Interviewer: A phenylalanine on a helix, flanked by acidic residues, stands out in this site on a DUF1858 domain-containing protein from Azeevirinae. The target sequence is: MAEARIIHTTAEELRAKREELLREHPKLADVDPTEFCCSGCVAHDVAEVYGFEALDAWEALQEIEFLLGGS

The starting binder is an antibody Fv, numbered sequentially along each chain: VH: QVQLQESGPGLVKPSETLSLTCTVSGGSMTIDYVYWGWIRQPPGKGLEWIGSISASGTAYYNPSLKSRVTISVDTSKNQFSLKMNSMTAADTAVYYCARIYKLIKPTRPPKISLILYYWGQGTLVTVSS VL: QSALTQPPSVSGAPGQRVAISCTGSSAYIGPGTSVHWYQQLPRTAPKLLIYGNSLRASGVPDRFSGSQSGTSASLVITGLQPEDEADYFCQSNDSRGRVVVFGTGTKVTVL

Structure prediction before any mutation:
């Protein structure tokens, strides 16, 4: 089953949302999840260093990257 | 932004089963550092965690309630649910659903935090004949 | 008994400092866990105030601060305001991250 949120969202809309999130949270561009032992560890670091609003944005960015094909 | 909304009957007869559903919007249910929880609060009293479930179906329960509680998740509907058997007057409470973040600081030993960041507005469940 | 104990109430005049203790066993307050704090205004859901012992959630004024030492944690409110009148709960988990425990709750009254 395709993800429900994709039903009404185009790649253009996803890229626009990504740009907005990175404009609001520019330091997230520097977060490399492969440097961490797990997703909970990345999430802890984002929440501790940048706060929970940044963690929400990080979560949205990861979902957008997945939907856009991950490259 | 993530929003949670409880739904279900506000009145349950003694000995019957409570069934509540939490509908999640504005975010994914399938994040591996997130659990979905139920908490209750009897009127004028404190908060009691009932249980939590991951999107993959791994559930944990308050040991004092475990024998009569089941939590389930349906990611295709963006919902998770609570069933609590054998309700009594002592179970009258406001029931909240919550999105719980499991954050891990990789120290020795690891420092693990379960943080209830998003809450539903709560729904009052009264147990009365 | 509750795993985390708080005083039932504290009070202070506007502008004063109040402190709320949260005490528990090393199973819930210690090196493997952190204490989080929630504010609950009347007839509303709890709202995250402090997490990771001392980090303020978004929008929380810096007059709220948290700390942890040994098997105790503390929430301090300085410059007490009328809108701070609420119930406050500490919260932790076991070291394996499976069980959530709440404190007994503290009513803050602004005189």
């Amino acid at each position: 089953m395709a993800e429900a949120r994709i039903i009404h969202t185009t790649a253009e809309e996803l890229r626009a949302k990504r740009e907005e999130l990175l404009r609001e949270h520019p330091k997230l561009a520097d977060v490399d999840p492969t440097e961490f032992c797990c997703s909970g560890c990345v999430a802890h670091d984002v929440a501790e260093v940048y706060g929970f609003e940044a963690l929400d944005a990080w979560e949205a960015l990861q979902e957008i990257e997945f939907l856009l094909g991950g490259s | 932004q993530v929003q949670l909304q409880e739904s279900g009957p506000g009145l349950v007869k003694p000995s019957e089963t409570l069934s509540l559903t939490c509908t999640v919007s504005g975010g994914s249910m399938t994040i591996d550092y997130v659990y979905w929880g139920w908490i209750r609060q009897p009127p004028g009293k404190g908060l009691e965690w009932i249980g939590s479930i991951s999107a993959s179906g791994t559930a944990y329960y308050n040991p004092s309630l475990k024998s009569r509680v089941t939590i389930s998740v349906d990611t295709s509907k963006n919902q998770f649910s609570l069933k609590m058997n054998s309700m009594t007057a002592a179970d009258t409470a406001v029931y909240y659903c919550a999105r719980i973040y499991k954050l891990i600081k990789p120290t020795r030993p690891p420092k693990i935090s379960l943080i209830l960041y998003y809450w539903g507005q709560g729904t009052l469940v009264t147990v009365s004949s | 008994q509750s795993a985390l104990t708080q005083p039932p109430s504290v009070s202070g005049a506007p502008g004063q400092r109040v402190a709320i203790s949260c005490t528990g066993s090393s199973a819930y307050i210690g090196p493997g866990t952190s204490v989080h704090w929630y504010q609950q205004l009347p007839r509303t859901a709890p709202k995250l105030l402090i997490y990771g012992n001392s980090l303020r959630a978004s929008g929380v004024p810096d007059r709220f601060s948290g700390s942890q030492s040994g098997t105790s944690a503390s929430l301090v409110i300085t410059g007490l305001q009328p809108e701070d009148e609420a119930d406050y709960f500490c919260q932790s988990n076991d070291s394996r991250g499976r069980v959530v425990v709440f404190g007994t709750g503290t009513k803050v009254t602004v005189l």

How does it sit?

Designer: That phenylalanine, the target's F52, is surrounded by VH Y101, I115 and Y117 and VL L48 and Y51. Nearby are the target's acidic E48, E53, D56 and E59. All structures and binding outcomes here are computed, not measured. Each trial is compared with the baseline, the best design so far.

Interviewer: The first trial makes two replacements in CDR-H3: Y to R at position 101 and I to E at 104.

Designer: The pair is predicted to bind more tightly and becomes the baseline. R101 keeps the tyrosine's packing on the target's F52 and L55, and trades a hydrogen bond to D56 for salt bridges to D56 and E59. VH Y33 shifts from L55 to E59. E104, like isoleucine, touches C41 and makes a backbone hydrogen bond with G40. Charge pairing plausibly helps, but neither replacement is isolated.

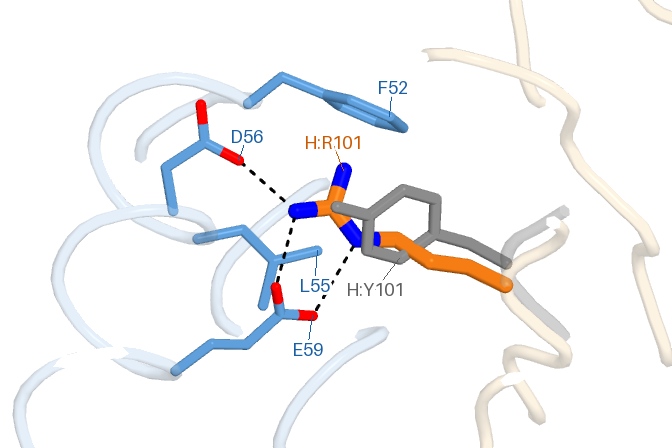
VH Y to R at position 101 near F52, L55, D56 and E59, with the old side chain gray, the new orange and target residues blue. The close-ups each come from a single predicted structure, whose polar contacts are dashed; the discussion ignores those that don't recur across predictions.

Interviewer: What about I to A at VH position 31, in CDR-H1?

Designer: That is predicted to be severely damaging. I31 rests against the target's E59, and with alanine no reliable complex emerges. The shorter side chain probably leaves that surface uncovered.

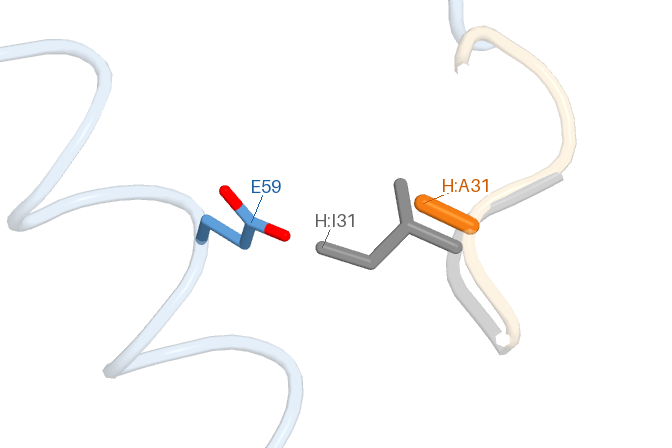
VH I to A at position 31, beside the target's E59.

Interviewer: And I to R there, with Y to I at position 117 in CDR-H3?

Designer: Predicted binding is far weaker. The baseline's I31 contacts E59 and its Y117 contacts F52, but this variant has no dependable placement, so I cannot divide the blame.

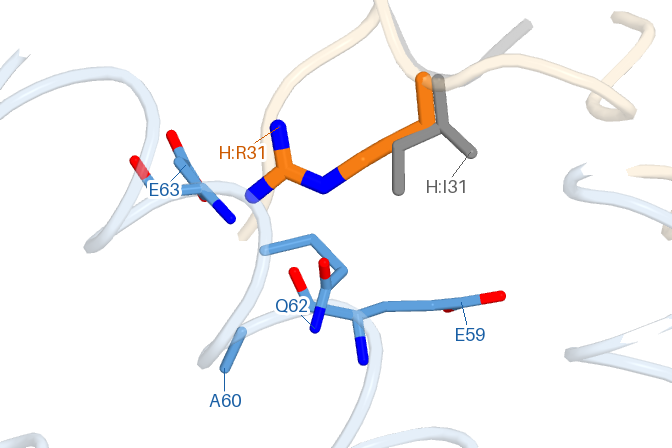
VH I to R at position 31, laid onto the baseline's pose near E59, A60, Q62 and E63.

Interviewer: Suppose the only replacement is Y to H at VH position 117.

Designer: It is predicted to be tolerated, with little change, and the baseline stays. Histidine lies against the target's F52 as tyrosine does, suggesting a smaller aromatic ring suffices.

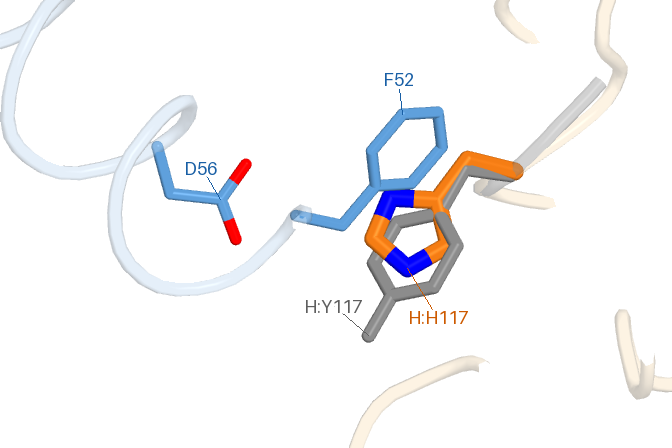
VH Y to H at position 117, near F52 and D56.

Interviewer: And Y to I at that position, alone?

Designer: The antibody is predicted to bind much more weakly. Where tyrosine meets F52, isoleucine yields no credible pose. I infer that a flat ring matters more here than hydrophobicity. This replacement could also account for the earlier double, leaving arginine at 31 unjudged.

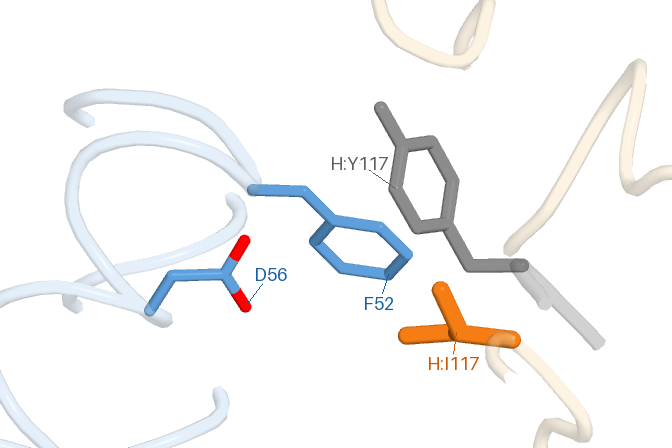
VH Y to I at position 117, near F52 and D56.

Interviewer: What happens with A to T at VH position 59, in CDR-H2, plus I to T at 115, in CDR-H3?

Designer: Predicted binding is essentially unchanged, and neither is kept. Position 59 has no stable target contact either way. T115 still touches F52, so this part of its surround seems to accept something smaller and more polar.

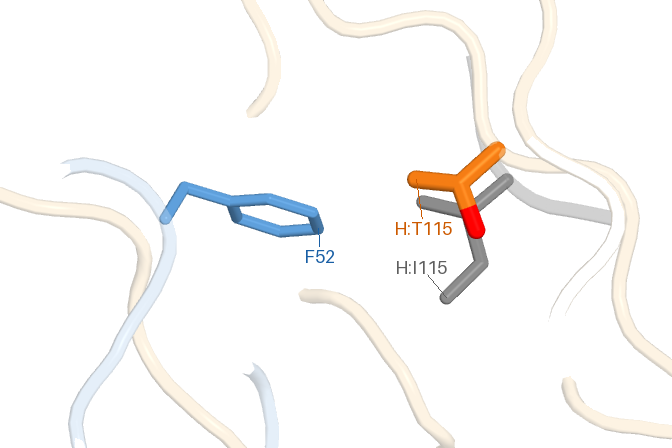
VH I to T at position 115, beside F52.

Interviewer: Next is S to G at VH position 28, in CDR-H1, with Y to H at 118, in CDR-H3.

Designer: Together they are predicted to be advantageous, and both enter the baseline. Serine only grazes the target's E63, whereas G28 hydrogen-bonds to it through the backbone. H118 merely brushes D56, giving up tyrosine's packing and hydrogen bond. Meanwhile VH T30 gains contact with F66, I31 with E63, and E104 with C38. Glycine may let the loop settle closer, though the credit remains shared.

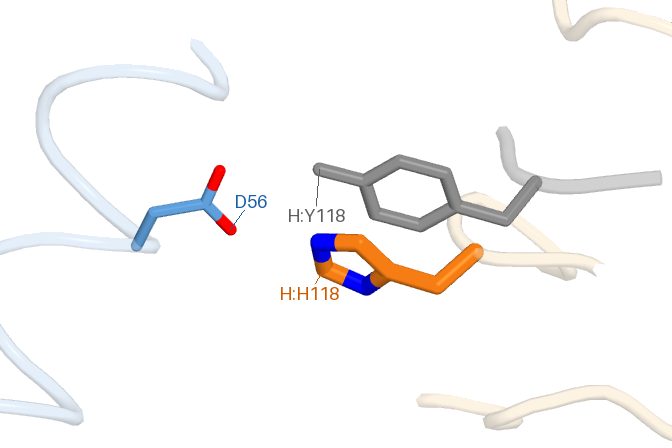
VH Y to H at position 118, beside D56.

Interviewer: In VL, how about Y to R at framework position 51 and S to H at 58, in CDR-L2?

Designer: This pair is predicted to bind more weakly. R51 retains tyrosine's contact with F52 and hydrogen bond to the A47 backbone, adding a salt bridge to E48. H58 adds a hydrogen bond to E53, which serine touches. However, VL L55 loses its packing on E48. The new polar bonds may not repay that loss and the cost of shedding water.

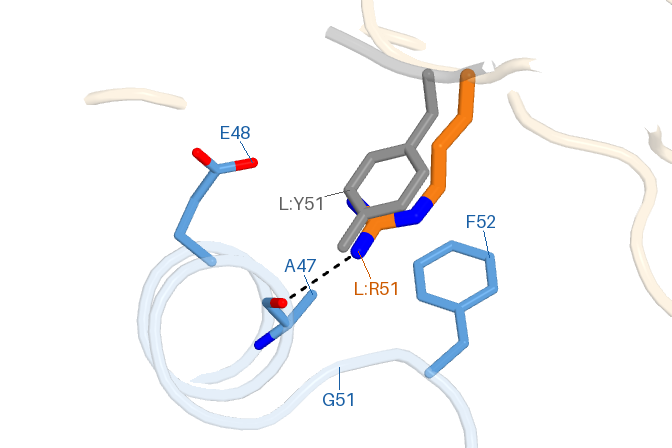
VL Y to R at position 51, near A47, E48, G51 and F52.

Interviewer: What does G to P at VH position 28 do?

Designer: Weaker binding is predicted. Proline touches the target's E63, but it has no backbone NH, and the hydrogen bond disappears. So do the recently gained contacts with F66, E63 and C38, which suggests a rigid residue hinders the loop's fit.

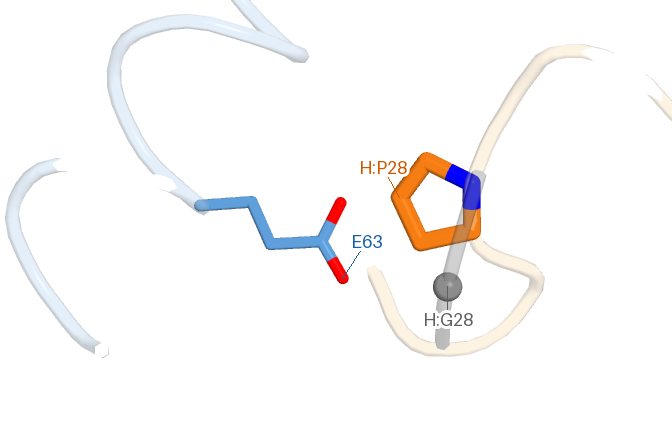
VH G to P at position 28, beside E63.

Interviewer: Consider G to S at VH position 27, in CDR-H1, with R to E at 99, in CDR-H3.

Designer: The combination is predicted to be highly damaging. In the baseline, G27 skims E63 and R99 forms a salt bridge with E59; the variant finds no convincing pose. Putting an acid opposite E59 is the likelier cause, but serine is not tested separately.

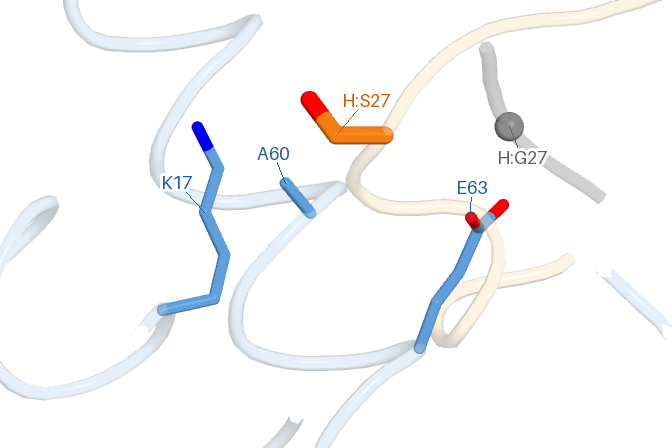
VH G to S at position 27, laid onto the baseline's pose near K17, A60 and E63.

Interviewer: What if VH takes R to K at position 101 and E to D at 104?

Designer: It is predicted to bind more weakly. K101 keeps both salt bridges and the packing on F52 and L55, and D104 keeps the backbone bond to G40. A few contacts are even added, including a salt bridge from VH R99 to D56, so the contacts do not explain the decline.

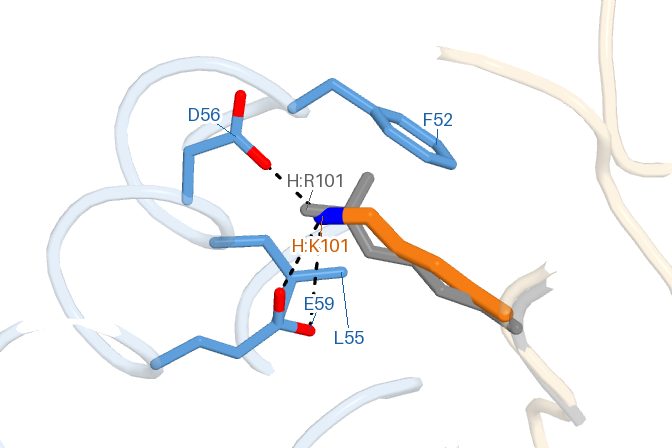
VH R to K at position 101, near F52, L55, D56 and E59.

Interviewer: And R to Y at 101, with E to L at 104?

Designer: A large loss of binding is predicted, with no trustworthy pose. Tyrosine cannot make arginine's salt bridges to D56 and E59, and leucine changes the residue facing C38 and C41. Yet the starting design docks with Y101 and a hydrophobic I104, so lost charge is probably only part of the explanation.

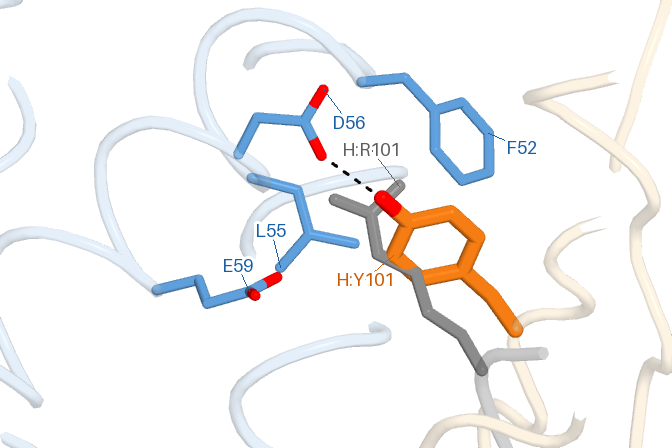
VH R to Y at position 101, near F52, L55, D56 and E59.

Interviewer: How does G to Y at VH position 27 fare with Y to I at VL position 51?

Designer: The pair is predicted to be neutral and is not adopted. Y27 reaches the target's A60, and VH T30 takes over from G28 in bonding to E63. I51 holds F52 but loses the hydrogen bond to A47. VL L55 gains F52, while VH I115 loses it and VH P106 leaves C37. Gains and losses may cancel.

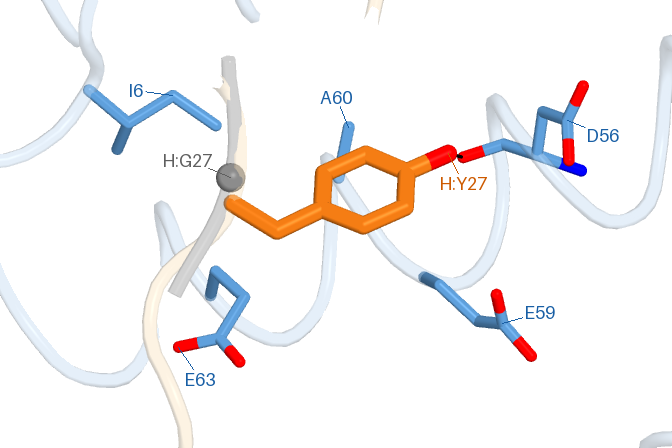
VH G to Y at position 27, near I6, D56, E59, A60 and E63.

Interviewer: What about Y to W at VL position 51?

Designer: This is predicted to bind far more tightly, and it becomes the baseline. Tryptophan forgoes the hydrogen bond to A47 but spreads across the target's H44, A47, E48 and F52, while VL S58 loses its packing on E53. The broad ring apparently covers this helical surface better than the other side chains tried.

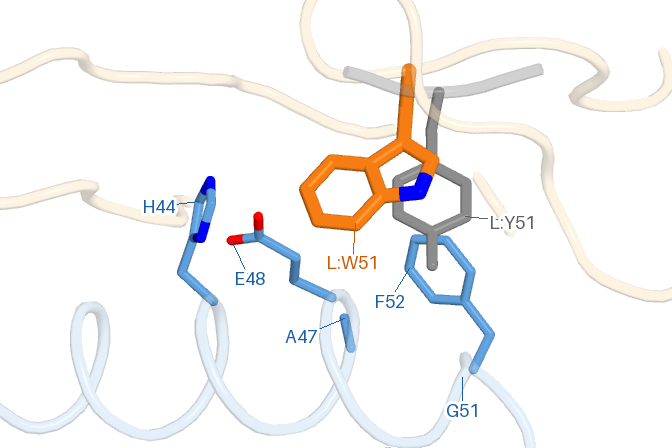
VL Y to W at position 51, near H44, A47, E48, G51 and F52.

Interviewer: And L to S at VH position 103, in CDR-H3?

Designer: Much weaker binding is predicted. Leucine covers the target's A43 and H44, while serine reaches only H44, and a new contact between VL A57 and F52 does not compensate. Nonpolar bulk over A43 seems important.

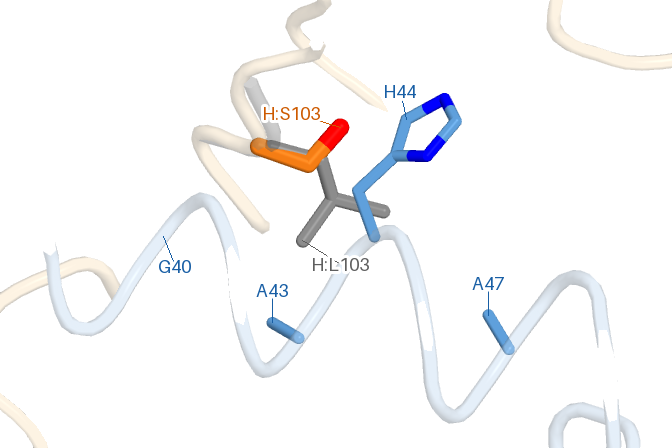
VH L to S at position 103, near G40, A43, H44 and A47.

Interviewer: What comes of G to S at VH position 26, in CDR-H1?

Designer: It is predicted to make no real difference, so the baseline stands. Neither residue holds a lasting contact with the target, which probably explains it.

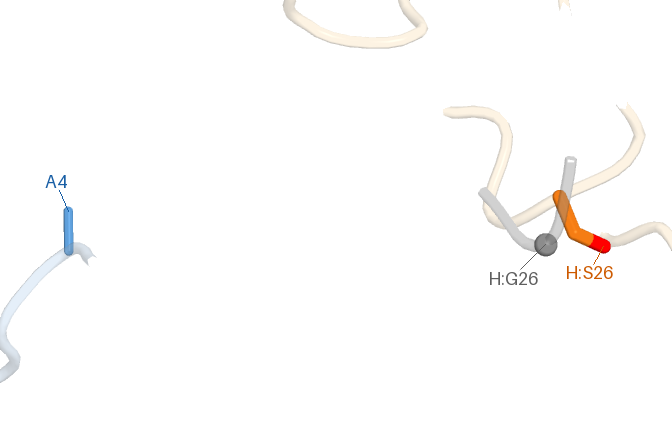
VH G to S at position 26, with the target's A4.

Interviewer: Which design comes out best overall?

Designer: The one carrying VH G28, R101, E104 and H118 with VL W51, predicted to bind far more tightly than the start. In its confidently modelled interface, H118 does hydrogen-bond to D56. Its sequence is: VH: QVQLQESGPGLVKPSETLSLTCTVSGGGMTIDYVYWGWIRQPPGKGLEWIGSISASGTAYYNPSLKSRVTISVDTSKNQFSLKMNSMTAADTAVYYCARIRKLEKPTRPPKISLILYHWGQGTLVTVSS VL: QSALTQPPSVSGAPGQRVAISCTGSSAYIGPGTSVHWYQQLPRTAPKLLIWGNSLRASGVPDRFSGSQSGTSASLVITGLQPEDEADYFCQSNDSRGRVVVFGTGTKVTVL

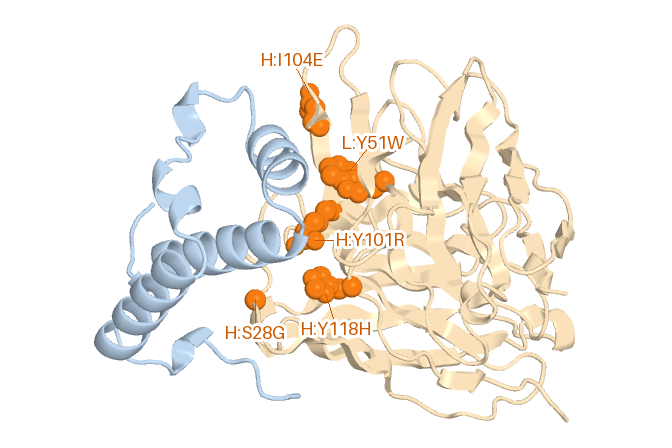
The final complex, with the target pale blue, the binder pale orange and side chains differing from the start as orange spheres.

Interviewer: So what does this target want from a binder?

Designer: The predictions favor broad packing around its F52, with tryptophan at VL 51 and an aromatic ring at VH 117. They favor nonpolar bulk at VH 103 over A43 and H44, and at VH 31 against E59. Arginines at VH 99 and 101 suit the acidic D56 and E59 patch, and glycine at VH 28 suits the approach to E63, though that evidence comes mostly from paired replacements. E104 and H118 are likewise supported only in pairs.

They argue against shrinking VH 31 or 103, isoleucine at 117, proline at 28 and probably an acid at 99. Extra salt bridges alone are no guarantee of tighter predicted binding, even on so acidic a surface.